# Side-chain swaps at the interface between a minibinder and a thioesterase

The target is a thioesterase from Actinomycetes, possibly a single domain of the full protein. The site combines an exposed β-strand edge with a neighbouring helix and the loops around them. The binder is an 81-residue miniprotein. No experimental measurements enter this work: structures and binding effects alike are computational predictions.

Target sequence: MPAVVNVPIETHYHHFDQQGVAFNMWYLAFLEQARNGYLAAQGYSLKDLLVSGHDIQVVHVEIDWTAAVRYGDEVDIGVTAQRVGTTSFALGFSVNVQGRTRATASITYVIVDAAVKGKAPIPDGLRSVLGR

Starting binder: DDEDVEVEEDGGPFRLRVLIRNDDGQWVELIFRFPDADVIAPEDRRFLRRLQRARRRDPRLAARLFRRFMRRNGLFRRLFR

Predicted structure:
Amino acid sequence: MPAVVNVPIETHYHHFDQQGVAFNMWYLAFLEQARNGYLAAQGYSLKDLLVSGHDIQVVHVEIDWTAAVRYGDEVDIGVTAQRVGTTSFALGFSVNVQGRTRATASITYVIVDAAVKGKAPIPDGLRSVLGR
Amino acid sequence: DDEDVEVEEDGGPFRLRVLIRNDDGQWVELIFRFPDADVIAPEDRRFLRRLQRARRRDPRLAARLFRRFMRRNGLFRRLFR
Repeated sequence: MPAVVNVPIETHYHHFDQQGVAFNMWYLAFLEQARNGYLAAQGYSLKDLLVSGHDIQVVHVEIDWTAAVRYGDEVDIGVTAQRVGTTSFALGFSVNVQGRTRATASITYVIVDAAVKGKAPIPDGLRSVLGR
Repeated sequence: DDEDVEVEEDGGPFRLRVLIRNDDGQWVELIFRFPDADVIAPEDRRFLRRLQRARRRDPRLAARLFRRFMRRNGLFRRLFR
């Protein structure tokens, strides 16, 4: 079973409206933080990918809300690998506050050659982190 | 295919579907599903209705509004890379 990594998410005043409800579009930034934290915690950071001449691109995002995140909540996101193909992979996310899930998400990424932007195989180091 | 931003509100779950090109010309699809309005920040709900109205006039206008919103908030360039 792929590892689940919990990434603490730093939020700021501008992430919330006047009623203290987190803007739904800012979850895209929270998920980006979670992805980068997941990779770094596993020993293969986004910097490692970029140094290897590759880049990552988002091709699909799904987010399903259950409850709002509110100002003052301590947010963490659980991240796990879902599908790992040759050039693409999906990560699953659970957005939590004190152990209760507020939203779930799935993001599909494609690895590209950083120079020409064509699809490229997942580098071996990254594939090892994803458990595939 | 053309970019599109669609907001569905069919008596139940509220759904946003975005199909746009990122700065590198790659297609990105985003799907947000809300069980009700209680999980949507009020400003975001107003924005969703603005997108819905814009799409009825011109789907390309809705895509432009969404892209502009993402750029103003610094979201467009980071998440699609």

In the starting model, binder Glu29, Ile31 and Arg33, on strand 3, pair through their backbones with the target strand running from Val59 to Trp65. Binder Leu30, Phe32 and Phe34 pack alongside, while the binder's helices meet the target between Phe23 and Glu32.

Each mutant is made from, and compared with, the best design so far, called the baseline. All swaps are in the binder, and residues belong to it unless marked as the target's.

## The paired strand and its flanking helices

The first mutant combines Asp10→Asn, Asp23→Glu, Leu61→Arg and Phe69→Gln, and the modelled interface is essentially unchanged. The first three positions make no stable contact with the target. On helix 2, Gln69 gives up the phenylalanine's packing against target Met25, but Met70 now reaches that residue and may compensate. Like every mutant that fails to improve on the baseline, this one is not carried forward.

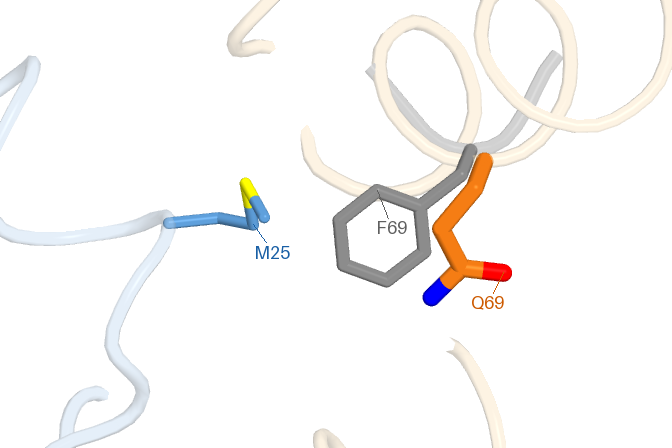
Phe69→Gln beside target Met25, with the old side chain in gray, the new one in orange and the target residue in blue. Throughout, dashed lines are the polar contacts of just the one model drawn; the text goes by what most predictions agree on, which may be fewer bonds.

With Asn22→Glu, Leu30→Tyr and Arg81→Lys, the modelled interface deteriorates sharply. Tyr30 keeps the leucine's contact with target Val61 but loses target Leu28. At the C-terminus, the salt bridge from Arg81 to target Asp55 disappears, and Lys81 lies near the like charge of target Lys117. Poorer packing and repulsion may both contribute.

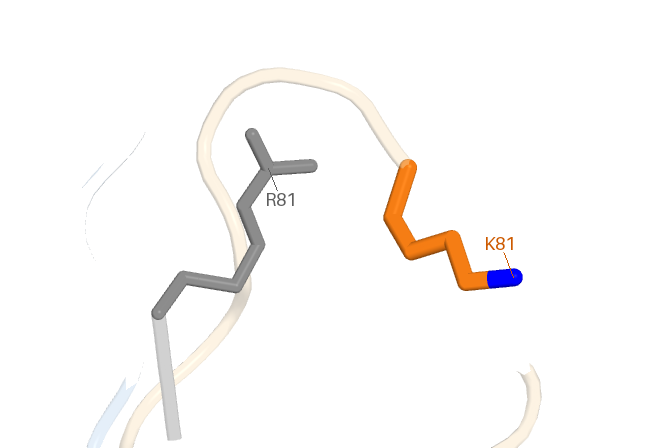
Arg81→Lys, with the old binder superposed on the new pose and no target residue near enough to draw.

Leu30→Lys, Ile40→Met, Leu75→Ile and Phe80→Ile together cause a large deterioration of the modelled interface. The binder cannot be placed reliably, so its new contacts are unknown. One possible cause is the charge at position 30, where leucine rests against the nonpolar target residues Leu28 and Val61.

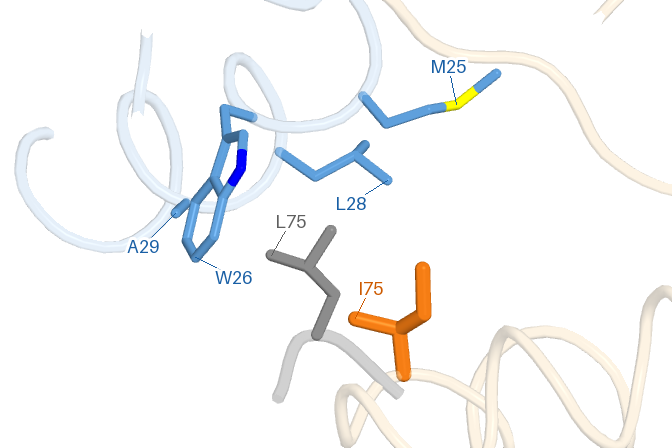
Leu75→Ile, with the mutant superposed on the baseline pose, near target Met25, Trp26, Leu28 and Ala29.

After Ile31→Val, Phe34→Met and Pro42→Arg, the modelled interface holds steady. Val31 retains the strand pairing but no longer packs against target His60 and Glu62. Met34 covers target Asn24 and Trp65 as the ring did, and Arg42 adds a backbone hydrogen bond to target Asp17 and contact with target Gln19. Arg78 loses its salt bridge to target Glu32 without evident net cost.

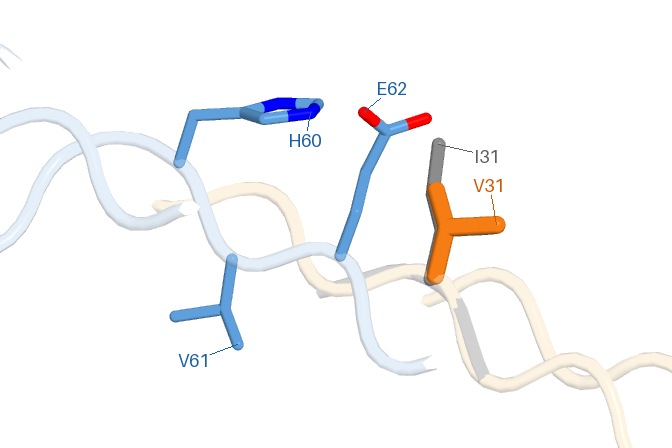
Ile31→Val opposite target His60, Val61 and Glu62.

The mutant with Val39→Trp, Ile40→Val and Leu75→Phe shows a strongly deteriorated modelled interface. Trp39 touches target Ala67 and Ala68 but leaves target Trp65, and the backbone hydrogen bonds from positions 39 and 41 to target Asn24 both vanish. The bulky indole may unseat this loop, outweighing the contact that Phe75 gains with target Ala29.

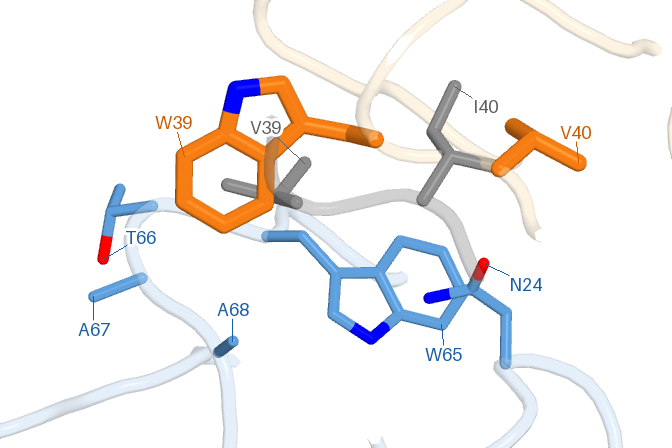
Val39→Trp and Ile40→Val near target Asn24 and Trp65 through Ala68.

Arg33→Glu, Leu48→Phe, Arg78→Met and Leu79→Phe make the modelled interface deteriorate. Glu33 puts a negative charge beside target Glu62 and Asp64, the arginine's former salt-bridge partners, and Met78 cannot form an ion pair with target Glu32. The new phenylalanines add packing, Phe48 against target Met25 and Phe79 against target Leu28, Val58 and Val61, but perhaps too little to offset the repulsion.

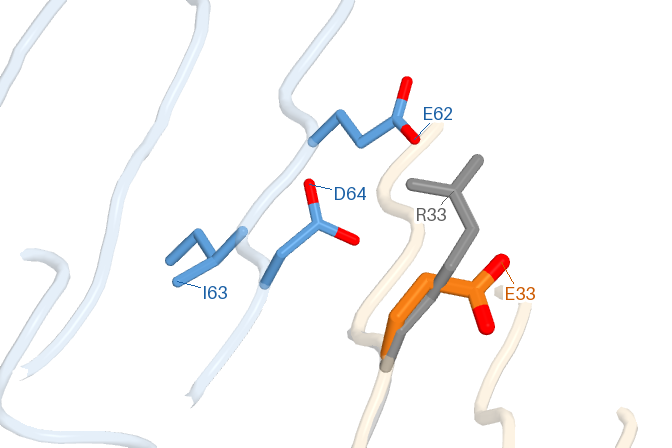
Arg33→Glu opposite target Glu62, Ile63 and Asp64.

When Glu43→Gln, Arg78→Tyr and Leu79→Val are combined, the modelled interface improves. On helix 3, Tyr78 trades the salt bridge for broader packing across target Leu28, Ala29 and Glu32. Val79 settles against target Leu28 and Val58, which leucine only grazed, while Gln43 stays on target Phe23. A closer fit of helix 3 is a plausible cause, although no swap is isolated. This mutant becomes the baseline.

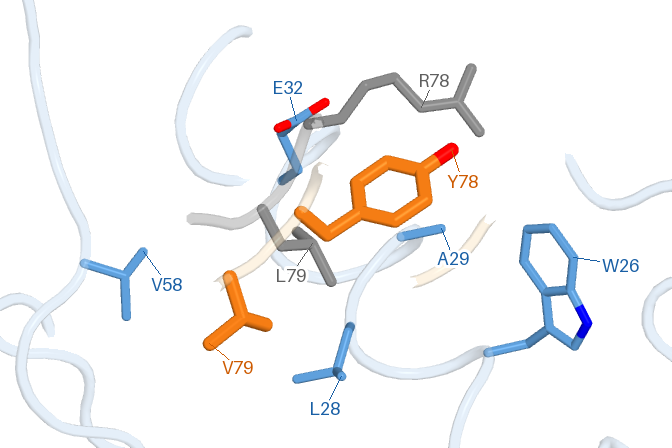
Arg78→Tyr and Leu79→Val among target Trp26, Leu28, Ala29, Glu32 and Val58.

## Both faces of strand 3 and the adjoining loops

Leu16→Arg, Phe32→Leu and Arg33→Lys lead to a steep deterioration of the modelled interface. Phe32 spans a hydrophobic patch formed by target Met25, Leu28, Ile63 and Trp65, and the smaller leucine misses target Leu28. Lys33 keeps the salt bridge to target Glu62 but not that to target Asp64. These modest losses may not explain so large an effect; Arg16, which loses a faint contact with target Met25, might also disturb the binder's own packing.

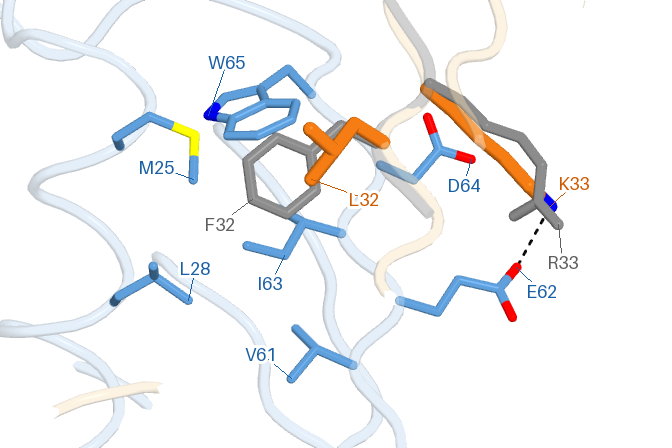
Arg33→Lys and Phe32→Leu with target Met25, Leu28 and Val61 through Trp65.

With Glu29→Asp, Ile31→Val and Leu75→Lys, the modelled interface deteriorates. The strand pairing survives, and Asp29 still hydrogen-bonds to target His60, although neither shortened side chain packs against it. Lys75 brings a charge to target Met25 and Trp26, a surface probably better suited to leucine, and nearby Tyr78 loses target Leu28.

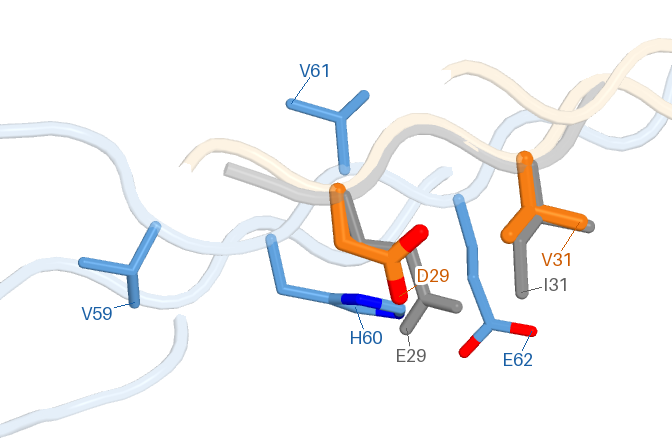
Ile31→Val and Glu29→Asp along target Val59 through Glu62.

Combining Asp24→Gln, Gln26→Pro, Val28→Ala and Arg33→Leu makes the modelled interface deteriorate severely. Position 24 loses its hydrogen bond to target Gln57, Ala28 falls short of target Val58, and Leu33 forms no salt bridges. Proline, which lacks an amide hydrogen and restricts the backbone, may also distort the start of strand 3. This mutant alone cannot apportion the damage.

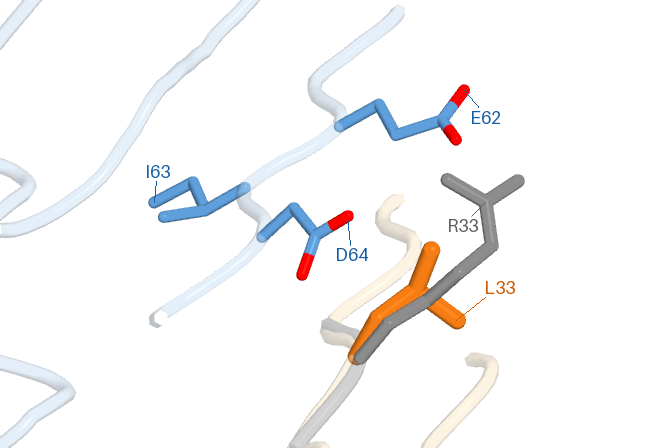
Arg33→Leu facing target Glu62, Ile63 and Asp64.

Pro13→Ala, Gln26→Arg, Ile40→Met and Ala41→Ser together improve the modelled interface. Where Gln26 made only glancing contacts, Arg26 hydrogen-bonds to target Gln57 and the backbone of target Lys117, and lies against target Val59 and Val110. Its length and polar tip seem to suit this mixed surface despite the like charge of target Lys119 nearby. Asn22 also gains a hydrogen bond to target Gln57. The other swaps change few contacts but may still contribute, and all four pass into the new baseline.

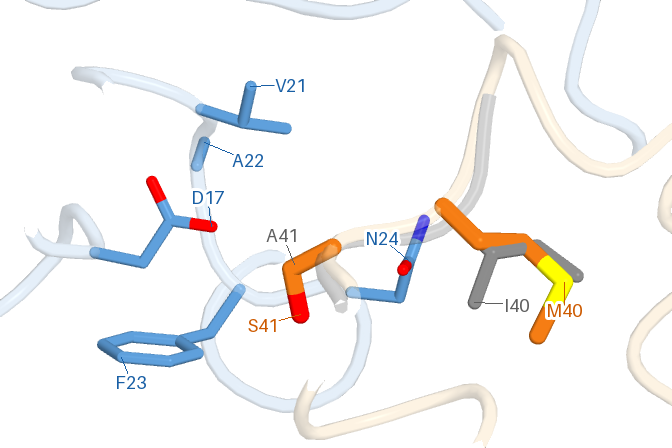
Ala41→Ser and Ile40→Met near target Asp17 and Val21 through Asn24.

In the mutant carrying Glu29→Lys, Leu30→Ile and Asn73→Pro, the modelled interface deteriorates. Lys29 keeps the backbone pairing but loses the hydrogen bond to target His60. Ile30 still touches target Val61, while Val28 leaves target Val58. Position 73 only brushes target Trp26 before and after, so any harm from proline probably comes through strain in helix 2.

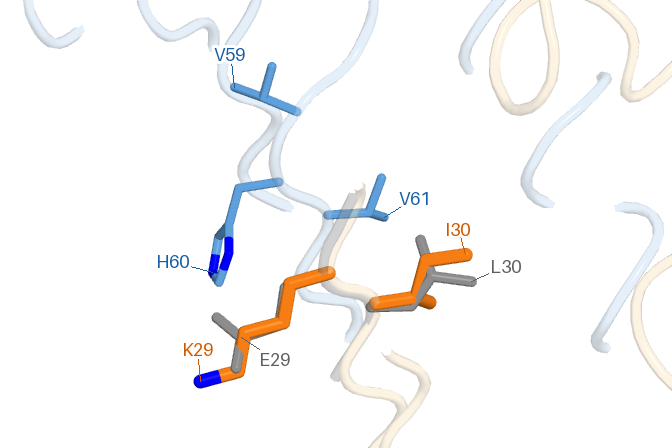
Glu29→Lys and Leu30→Ile beside target Val59, His60 and Val61.

## The C-terminus and the rims of the site

Arg26→Ile, Met70→Arg, Gly74→Ala and Arg81→Phe produce a deterioration of the modelled interface. Ile26 touches target Gln57 but cannot make the arginine's hydrogen bonds, and Arg70 abandons target Met25. Phe81 loses both the salt bridge to target Asp55 and a backbone hydrogen bond to target Arg35. Any of these losses could matter.

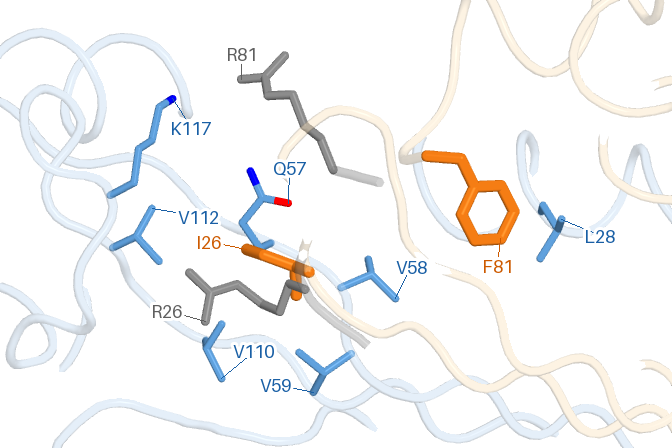
Arg26→Ile and Arg81→Phe with target Leu28, Gln57 through Val59, Val110, Val112 and Lys117.

Under Asp44→Ala, Met70→Gly, Val79→Thr and Arg81→Tyr, the modelled interface again deteriorates. Ala44 cannot hydrogen-bond to the backbone of target Asn24 as aspartate did, while Thr79 changes little. Contact from position 70 to target Met25 and the salt bridge from position 81 to target Asp55 are lost once more. This implicates both positions without separating them, and glycine may additionally loosen helix 2.

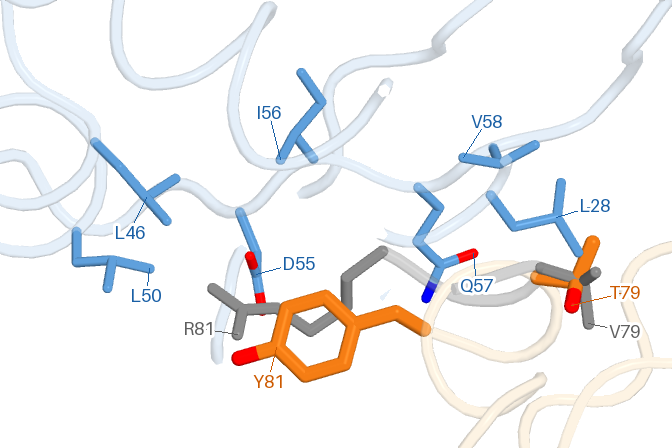
Arg81→Tyr and Val79→Thr near target Leu28, Leu46, Leu50 and Asp55 through Val58.

Glu29→Thr, Ile31→Tyr, Val39→Thr and Phe80→Val leave the modelled interface about level with the baseline. Some side-chain packing goes, but all four positions keep their backbone hydrogen bonds, and Thr29 still bonds to target His60. Thr39, close to valine in shape, holds on to target Asn24 and Trp65 where tryptophan did not, suggesting that size matters here.

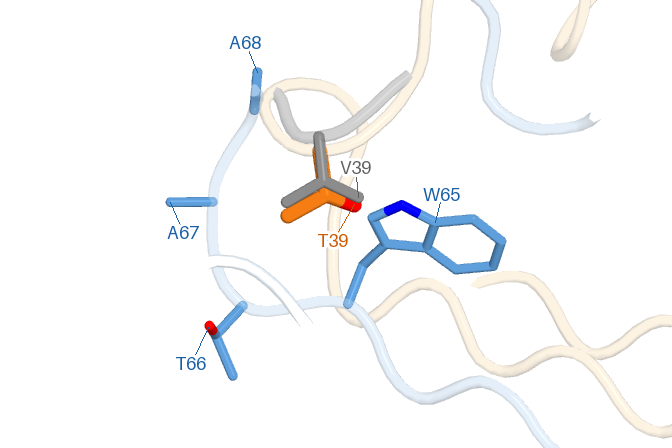
Val39→Thr against target Trp65 through Ala68.

The swaps Leu16→Gln, Arg26→Lys and Phe34→Tyr make no clear difference to the modelled interface. Lys26 no longer packs against target Val59 and Val110, but touches target Gln57 and preserves the hydrogen bond to the backbone of target Lys117. A long donor may therefore suffice. Tyr34 retains target Asn24 and Trp65, and Gln16 makes no lasting contact.

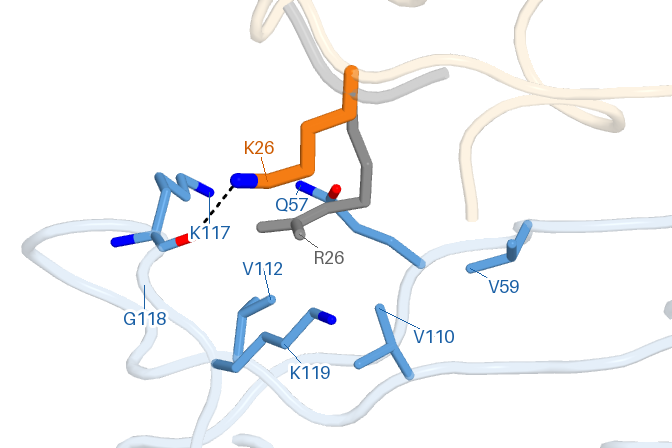
Arg26→Lys among target Gln57, Val59, Val110, Val112 and Lys117 through Lys119.

## Helix 1 and the strand pairing

With Leu30→Met, Arg33→Leu and Pro42→Lys, the modelled interface neither improves nor deteriorates appreciably. The flexible, nonpolar Met30 reaches target Leu28 as well as target Val61, and Lys42 engages target Asp17 and Gln19. Leu33 keeps the backbone pairing without the salt bridges. Those bridges thus appear dispensable or replaceable, and their loss alone is unlikely to explain the earlier large deteriorations.

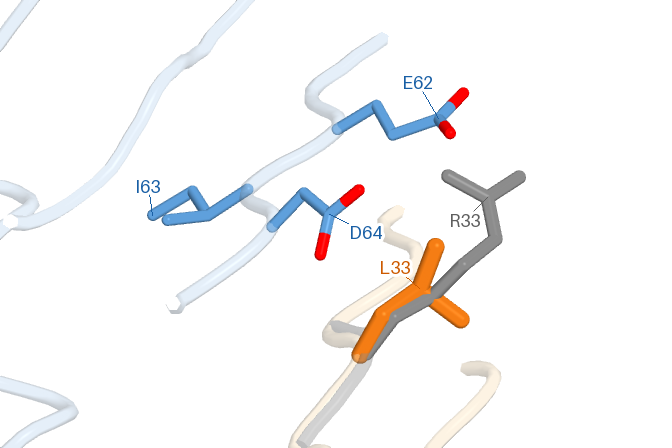
Arg33→Leu alongside target Glu62, Ile63 and Asp64.

Val28→Met, Pro42→Tyr and Asp44→Met yield a modelled interface comparable to the baseline's. Met44 gives up the hydrogen bond to target Asn24 but extends its packing to target Met25. Met28 adds target Val59, and Tyr42 makes a backbone hydrogen bond to target Asp17. The added contacts may simply balance the lost bond.

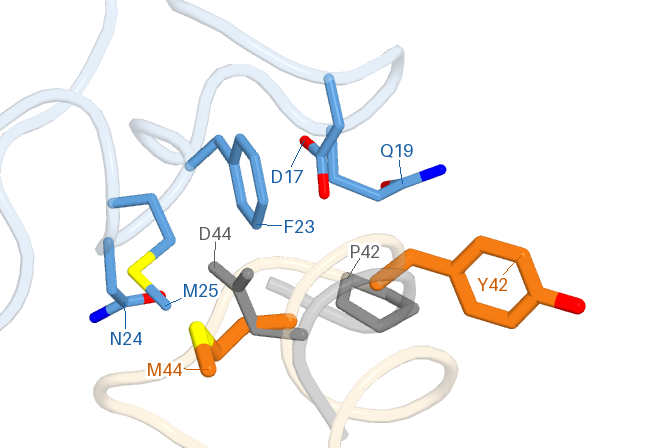
Asp44→Met and Pro42→Tyr near target Asp17, Gln19 and Phe23 through Met25.

Following Phe34→Met, Phe47→Lys and Asn73→His, the modelled interface is much the same. Met34 keeps target Trp65 but loses target Asn24, and His73 remains peripheral. Lys47 lacks the phenylalanine's contact with target Met25, which Phe66 picks up, so several binder residues seem able to share that surface.

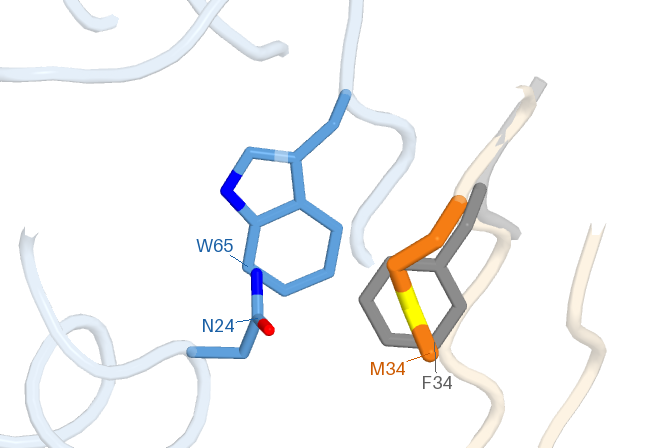
Phe34→Met beside target Asn24 and Trp65.

## What the predictions favor at this site

The best design overall carries Glu43→Gln, Arg78→Tyr and Leu79→Val together with Pro13→Ala, Gln26→Arg, Ile40→Met and Ala41→Ser. Its modelled interface improves on the starting one and is predicted with confidence.

Final binder: DDEDVEVEEDGGAFRLRVLIRNDDGRWVELIFRFPDADVMSPQDRRFLRRLQRARRRDPRLAARLFRRFMRRNGLFRYVFR

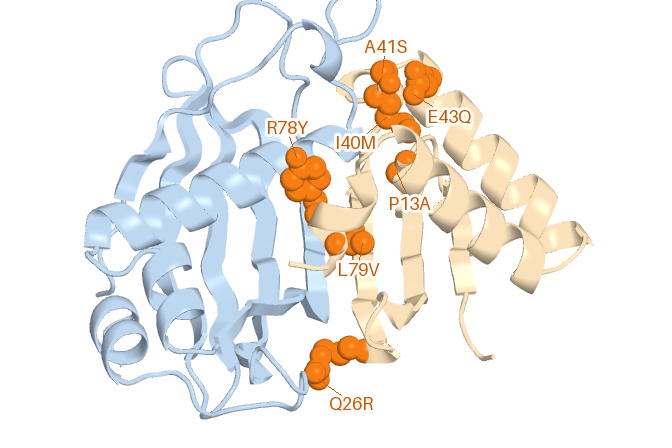
The whole final complex, with the target in pale blue, the binder in pale orange and side chains that differ from the start as orange spheres.

Because every mutant combines swaps, preferences at single positions remain inferences. The predictions favor a binder strand whose positions 29, 31 and 33 pair with the target backbone from Val59 to Trp65. Their side chains have some latitude, although a hydrogen-bond partner for target His60 seems useful at 29. Beside the pairing, the favored packing uses leucine or methionine at 30, phenylalanine at 32, and an aromatic residue or methionine at 34 against target Trp65.

Around this core, the models favor a long hydrogen-bond donor at 26 reaching the backbone of target Lys117, and a compact residue at 39 that keeps the loop on target Asn24. Met70, Leu75, Tyr78 and Val79 provide the preferred cover for the target helix, and Arg81 pairs with target Asp55.

The predictions argue against lysine at the hydrophobic positions 30 and 75, bulky rings at 30, 39 and 75, and an acid at 33 facing target Glu62 and Asp64. They likewise disfavor combinations that remove Arg81 or introduce proline or glycine into strand 3 or helix 2.